Residue replacements in a nanobody against a DUF952 domain-containing protein

The target is a DUF952 domain-containing protein from Bacteroidota: MIYHLISEAAWNKQIHERVLKVPSLEVEGFIHCCTQQQIEGVLSRYFKGQTDLLVLAIDEHKLEAELRLEKSTNDELFPHVYGAINKGAILSVNRVGKQN

The starting nanobody, numbered sequentially along its chain, is: QVQLQESGGGLVQAGESLRLSCAASGGTISSYALGWFRQAPGKEREFVASISWSGLWTYAMDFVKGRFTISRDNSKNTLYLQMNSLKPEDTAVYYCAAVRGKALVLEESSVDYWGQGTQVTVSS

Predicted structure:
Amino acid sequence: MIYHLISEAAWNKQIHERVLKVPSLEVEGFIHCCTQQQIEGVLSRYFKGQTDLLVLAIDEHKLEAELRLEKSTNDELFPHVYGAINKGAILSVNRVGKQN
Amino acid sequence: QVQLQESGGGLVQAGESLRLSCAASGGTISSYALGWFRQAPGKEREFVASISWSGLWTYAMDFVKGRFTISRDNSKNTLYLQMNSLKPEDTAVYYCAAVRGKALVLEESSVDYWGQGTQVTVSS
Repeated sequence: MIYHLISEAAWNKQIHERVLKVPSLEVEGFIHCCTQQQIEGVLSRYFKGQTDLLVLAIDEHKLEAELRLEKSTNDELFPHVYGAINKGAILSVNRVGKQN
Repeated sequence: QVQLQESGGGLVQAGESLRLSCAASGGTISSYALGWFRQAPGKEREFVASISWSGLWTYAMDFVKGRFTISRDNSKNTLYLQMNSLKPEDTAVYYCAAVRGKALVLEESSVDYWGQGTQVTVSS
């Protein structure tokens, strides 16, 4: 299982699309994902000031695009999806909350 | 050797509230992501909600949207679930779970410690 963080607004704009695309796909060539143990770190580093965030749970065995584990932040291996994410690989879409 | 014990379950009417507690002993929970799972009769155990080790981040399934609030008090070594606007479909045994490290989404197969469960029954 791998996970992708996205705003509710960005998700809703693509709710009827067969695939998910995000800006990093055009800019970097892949979509940023994380493992179960990496989610909190990604939230704290990149999403601290944001509200209305969703976590997409993705079955990597159902991905049509290539998945690579590549070194990134903190010399950790992060899952990168080299292409759009087919909606059939997304098992759930749930909300992240922030406690004060 | 953390041991988890749930409490606060019971029988309530639809629309009422319950607060579940999960007390930890035999070790501190401060380095764990914590969460709740539930199992209705004849169904698989399902994830409900979780809270990160620091308490800064929470994660919840859409079916509890706005009705359940998860919290933790590391000084009391305790996890809580405030359940409001209860529905008959919330009837289940509720299990406390702990996953070591910086998780937020709890995968059932990665749970390090389980509680024994507390029954919640919601009548219409």

All structures and binding outcomes here are computed from models of the target with its binder, and none is measured.

The first design makes T58→Q in CDR2 and E107→R in CDR3 of the starting nanobody. T58 hydrogen-bonds to the backbone of target G97 and rests against target Q99, while E107 contacts target Y3 and Q36. Predicted binding is much weaker, with no reliable model of the complex. The starting nanobody remains the parent sequence, meaning the best design so far, on which each new one is built and judged.

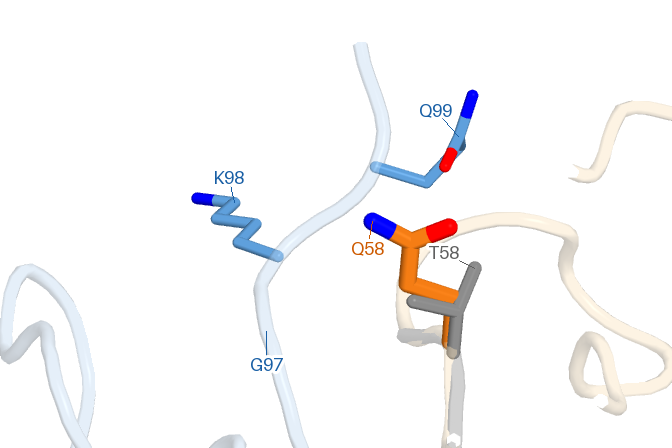
T58→Q near target G97, K98 and Q99, with the old side chain gray, the new one orange and target residues blue. Throughout, dashed lines are the polar contacts of just the one model drawn; the description keeps to bonds found in a majority of the models.

E107→R is next paired with V105→I. CDR3 residue V105 lies against target Y3 and I39, and its backbone hydrogen-bonds to Q36. Computed binding goes down, and the placement is uncertain. Both designs so far reverse the charge at 107 and give up the glutamate's hydrogen bond to target Y3, a possible but unisolated cause.

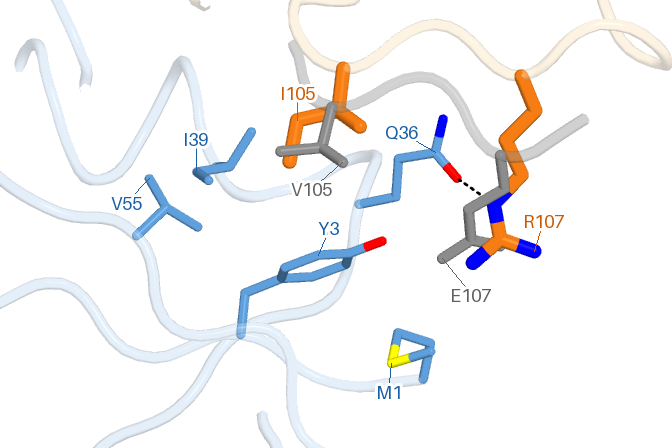
V105→I and E107→R near target Y3, Q36 and I39.

L106→H replaces a CDR3 leucine that only grazes target Q36. It is predicted to impair binding severely, leaving no dependable binding mode. So slight a contact does not explain the loss, though the leucine may help shape the loop.

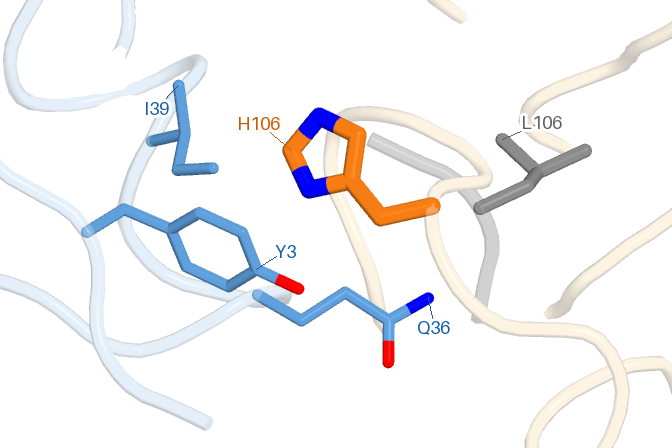
L106→H laid onto the parent pose, near target Y3, Q36 and I39.

Y59→I and L104→I come together. In CDR2, Y59 covers target V55 and hydrogen-bonds to N94; in CDR3, L104 leans on target I39. Predicted binding is essentially unchanged, and the parent sequence stays. I59 loses the hydrogen bond but reaches target V96, and I104 still meets I39, suggesting that similar hydrophobic bulk serves at both sites.

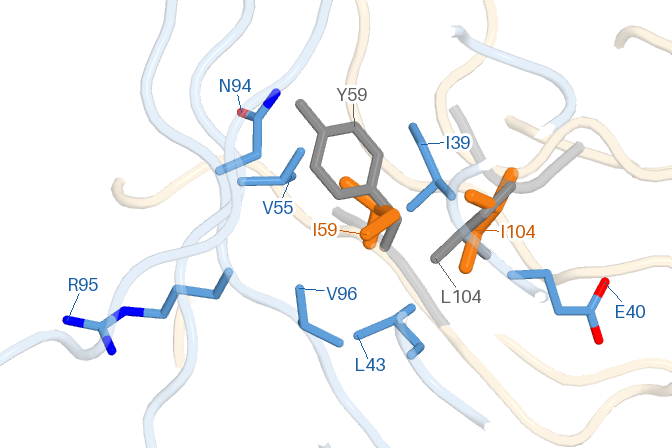
Y59→I and L104→I near target I39, V55, N94 and V96.

Another design combines S52→T, at a CDR2 serine that brushes target E40, with V105→I, beside target Y3 and I39. Predicted binding is weaker. The complex is too uncertain to show which added methyl group matters.

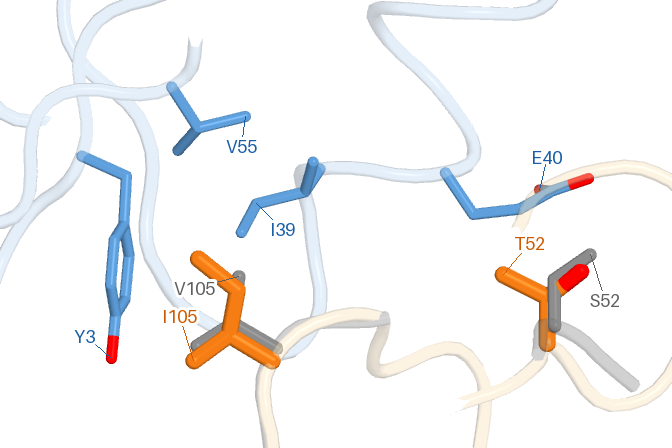
V105→I and S52→T near target Y3, I39 and E40.

L104→K alone changes the leucine against target I39. Computed binding goes down sharply, with no settled pose. A charged amine is probably costly on this hydrophobic surface.

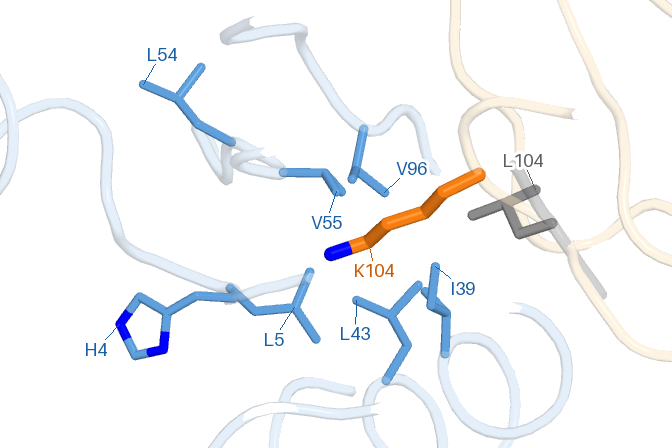
L104→K laid onto the parent pose, near target I39, L43, V55 and V96.

L104→N alters the same I39 contact, alongside R100→Y in CDR3, where the arginine's backbone hydrogen-bonds to target Q37. The pair is predicted to impair binding greatly, and no trustworthy complex emerges. A polar amide may suit I39 poorly, although R100→Y could contribute.

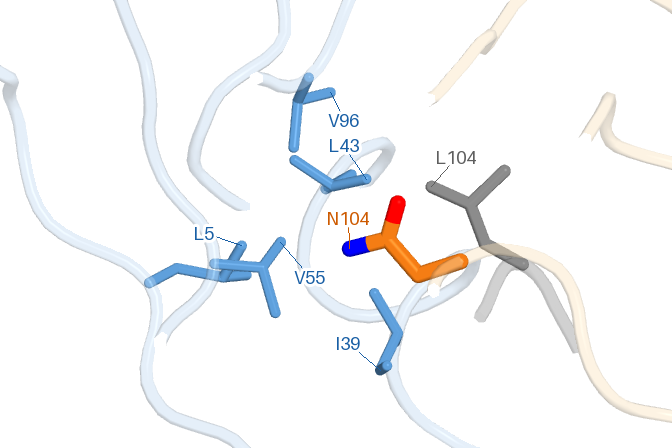
L104→N laid onto the parent pose, near target I39, L43 and V96.

L104→A shortens the side chain facing target I39 to a methyl group. Predicted binding is much weaker, and the nanobody cannot be placed reliably. Alanine is nonpolar, so the position appears to need bulk as well.

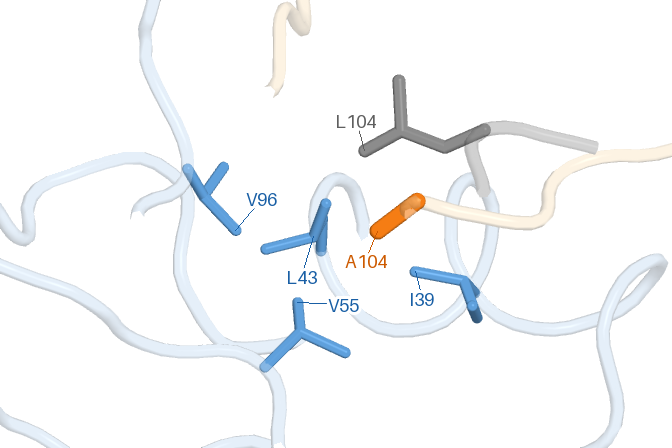
L104→A laid onto the parent pose, near target I39, L43, V55 and V96.

A103→N and L104→Y change neighboring CDR3 residues that touch target Q36 and I39, respectively. Computed binding goes down steeply, again without a clear pose. Tyrosine may be too large or polar for the leucine's site, but its effect cannot be separated from the asparagine's.

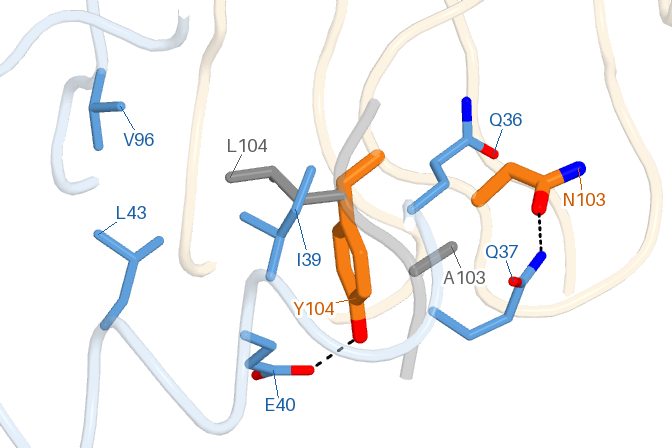
L104→Y and A103→N near target Q36, Q37, I39 and E40.

V99→A trims a CDR3 valine in marginal contact with target Q36 and Q37. Predicted binding is far weaker, and the binding mode is unresolved. The contacts offer little explanation; the valine may support the loop from within.

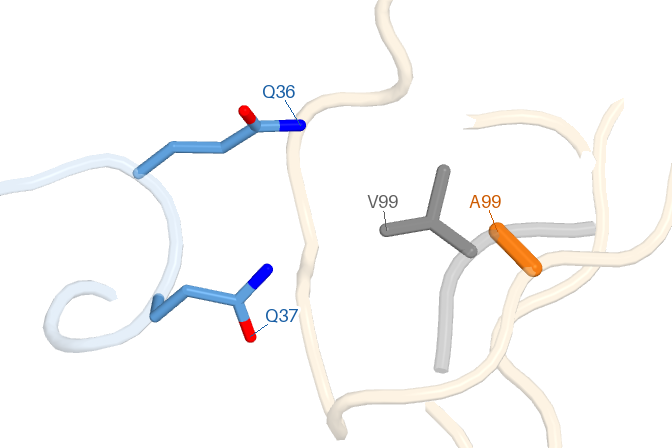
V99→A near target Q36 and Q37.

S52→N, at the serine skimming target E40, is combined with V105→I, against target Y3 and I39. Predicted binding is much stronger, and this design becomes the parent sequence. N52 hydrogen-bonds to target E40, I105 adds packing against Q36, and binder W57 now reaches target F47. The earlier S52→T and V105→I design differs only at 52, so asparagine is favored over threonine there, perhaps because its longer amide reaches the carboxylate. The isoleucine's own contribution is unknown.

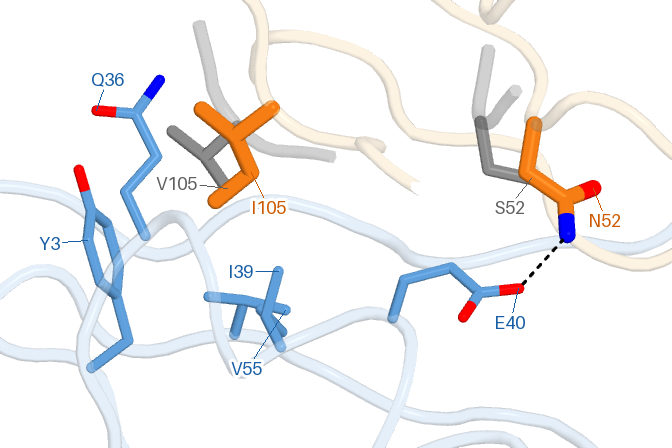
V105→I and S52→N near target Y3, Q36, I39 and E40.

T58→A and Y59→L alter the CDR2 residues that hydrogen-bond to target G97 and N94, respectively. Together they are predicted to impair binding greatly. A58 keeps the backbone pairing with G97 but lacks the hydroxyl that also bonded there. L59 touches target V55 and V96 but leaves N94. Since isoleucine was tolerated at 59 in an earlier pair, the threonine is the likelier loss.

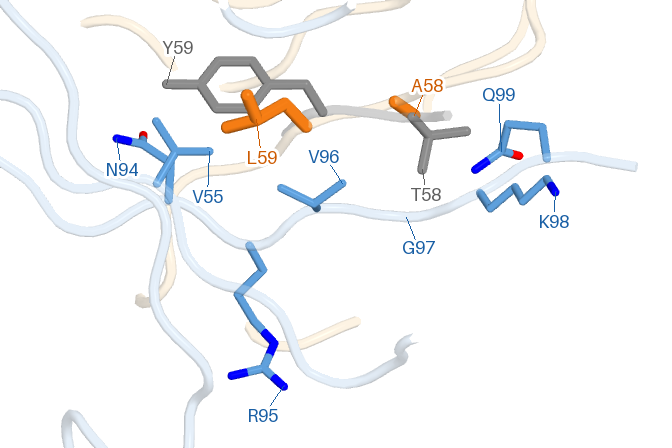
T58→A and Y59→L near target V55, N94, V96 and G97.

In this parent sequence L104 rests against target E40, and I105 against Y3, Q36 and I39. With L104→M and I105→K, computed binding goes down heavily and no credible pose remains. Lysine probably fits poorly beside Y3 and I39, though methionine may share responsibility.

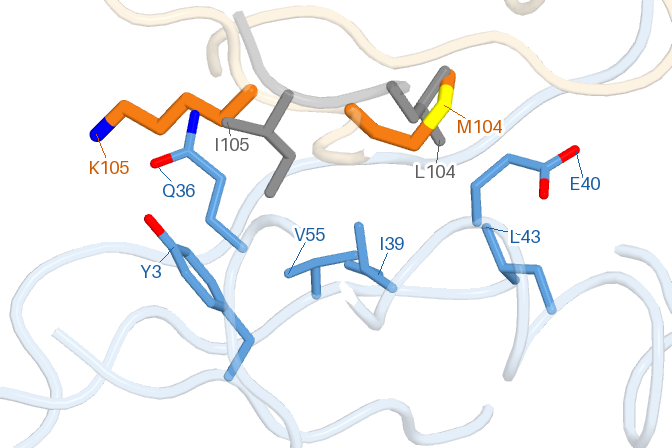
I105→K and L104→M laid onto the parent pose, near target Y3, I39 and E40.

N52→T replaces the residue bonded to target E40, while S110→D changes a CDR3 serine that now has no consistent target contact. Predicted binding is weaker. D110 gains a hydrogen bond to target Q36, but T52 merely touches E40, consistent with the earlier preference for asparagine.

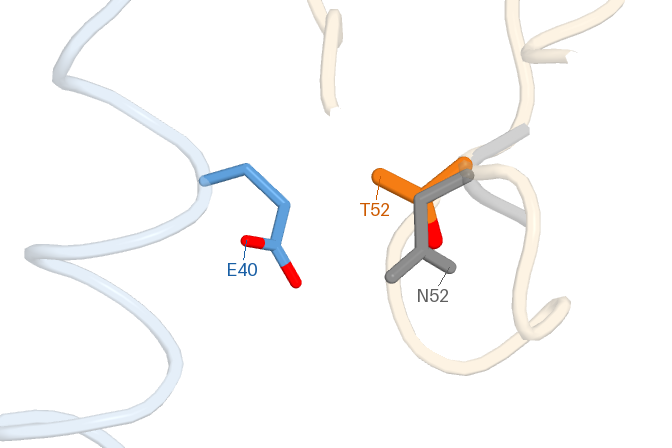
N52→T beside target E40.

L56→Q changes a CDR2 leucine lightly touching target K48 and G97 to Q99, and I105→Y changes the residue against target Y3, Q36 and I39. The combination is predicted to impair binding severely, with no dependable complex. The ring may crowd the isoleucine's site, but neither replacement is tested alone.

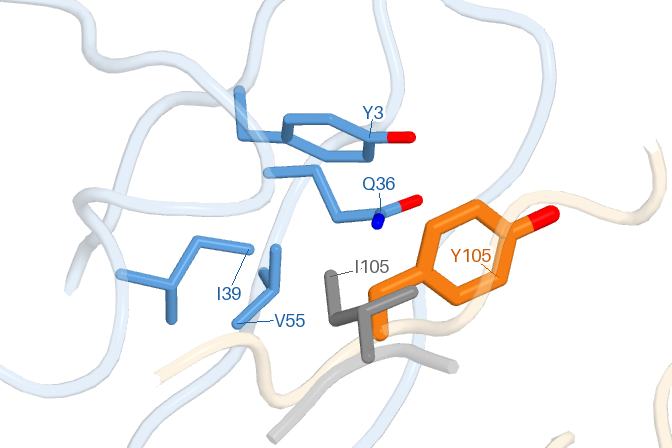
I105→Y near target Y3, Q36, I39 and V55.

G55→D adds a side chain at a CDR2 glycine that scarcely meets target Q99. Computed binding goes up, and the replacement enters the parent sequence. D55 takes over from binder W57 as the hydrogen-bond partner of target S44, and binder L56 pairs its backbone with target Q99. The aspartate plausibly anchors this turn against the target helix.

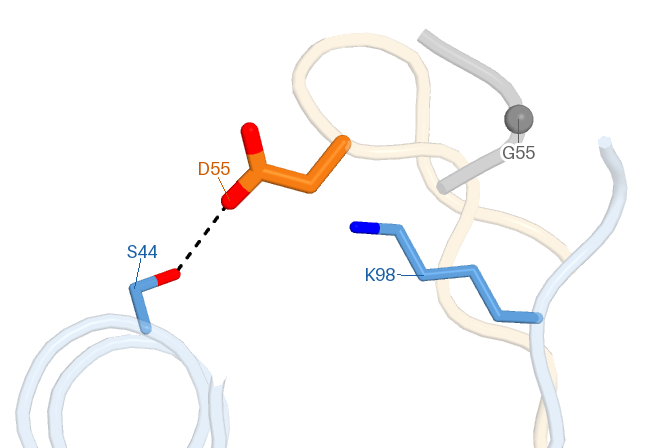
G55→D with the old binder laid onto the new pose, near target S44 and K98.

S54→K, at a CDR2 serine grazing target E40, accompanies Y59→M, where the tyrosine lies on target V55, N94 and V96. Predicted binding is weaker. K54 forms no salt bridge with E40, and M59 keeps the packing without the N94 hydrogen bond. Binder D55 also loses target S44 and sits near the like-charged E40, so a shifted turn may contribute.

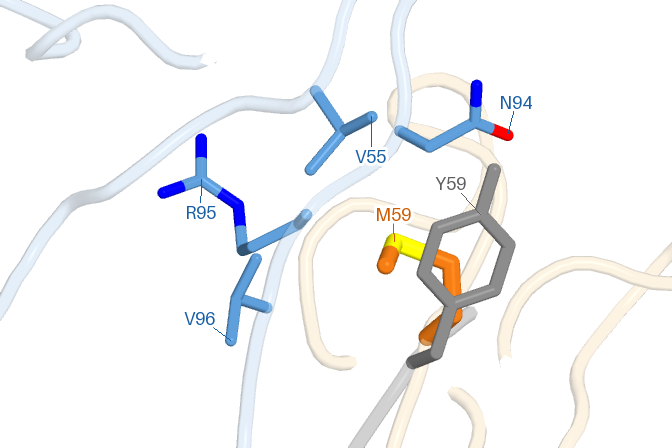
Y59→M near target V55, N94 and V96.

Y59→F removes the hydroxyl from the residue bonded to target N94, and A103→D changes a residue whose backbone bonds to target E40. The pair is predicted to improve binding and is carried into the parent sequence. F59 stays on target V55 and N94, D103 meets target Q37, and binder framework residue D62 gains contacts with target S92 and V93. The gain comes despite binder N52 losing E40 and D55 lying near that acid, and neither replacement can be credited alone.

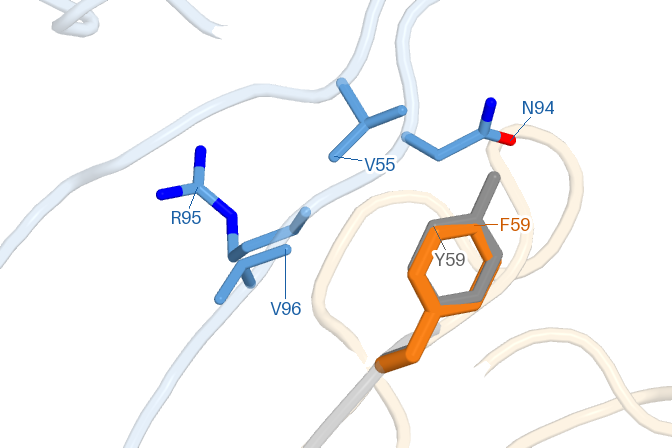
Y59→F near target V55, N94 and V96.

L56→S changes the leucine that packs against and pairs with target Q99, while D103→A restores alanine in place of the aspartate touching target Q37. Computed binding goes down sharply. S56 keeps the backbone pairing but loses the packing, and A103 bonds through its backbone to target E40 again. Alanine served in earlier parent sequences, so the lost leucine probably matters, although the reversal may add to the cost.

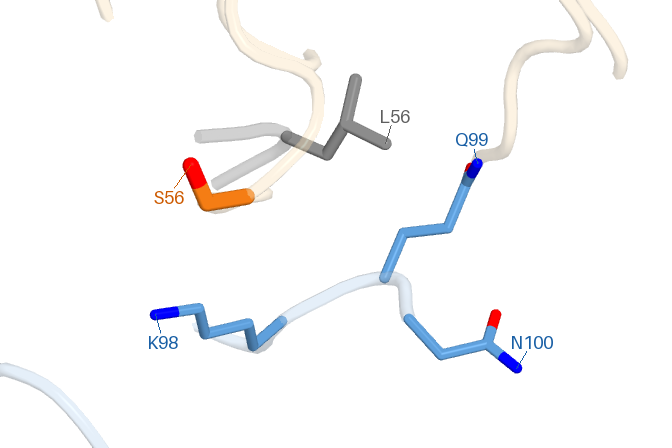
L56→S near target K98, Q99 and N100.

The best design overall carries S52→N, G55→D, Y59→F, A103→D and V105→I. Its predicted binding is much stronger than the starting nanobody's, and its interface is modeled with confidence. Its sequence is: QVQLQESGGGLVQAGESLRLSCAASGGTISSYALGWFRQAPGKEREFVASINWSDLWTFAMDFVKGRFTISRDNSKNTLYLQMNSLKPEDTAVYYCAAVRGKDLILEESSVDYWGQGTQVTVSS

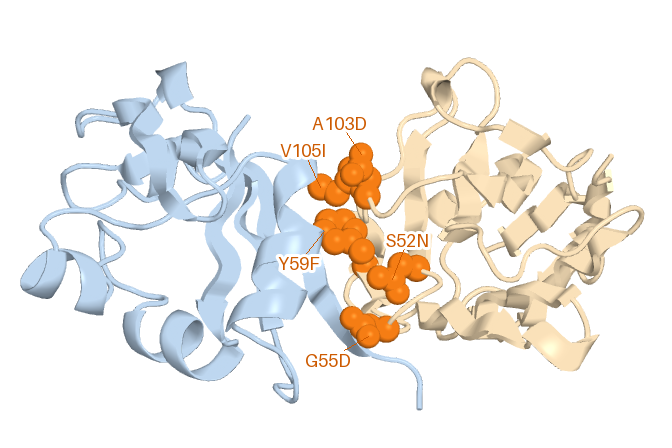
The final complex, with the target pale blue, the binder pale orange and side chains that differ from the start as orange spheres.

The predictions favor a binder that pairs its backbone with target R95, G97 and Q99 through positions 60, 58 and 56, with threonine at 58 and leucine at 56. Binder W57, never varied, lies among target L43, F47, K48, L53, V96 and K98. Position 59 suits a hydrophobic side chain over target V55 and N94, with phenylalanine in the best design and no need for a hydroxyl. Along the target helix, the models favor aspartate at 55 to bond with S44 and asparagine over threonine at 52, and they accept aspartate at 103 beside Q37.

In CDR3, the predictions favor leucine or isoleucine at 104, near target I39 and E40, and a branched aliphatic residue at 105, against target Y3, Q36 and I39. They argue against lysine or alanine at 104 and, less directly, against other polar or aromatic residues at 104 and 105 and arginine at 107. Binder V99 and L106 are best retained, since replacing either greatly weakens predicted binding despite their slight contact with the target.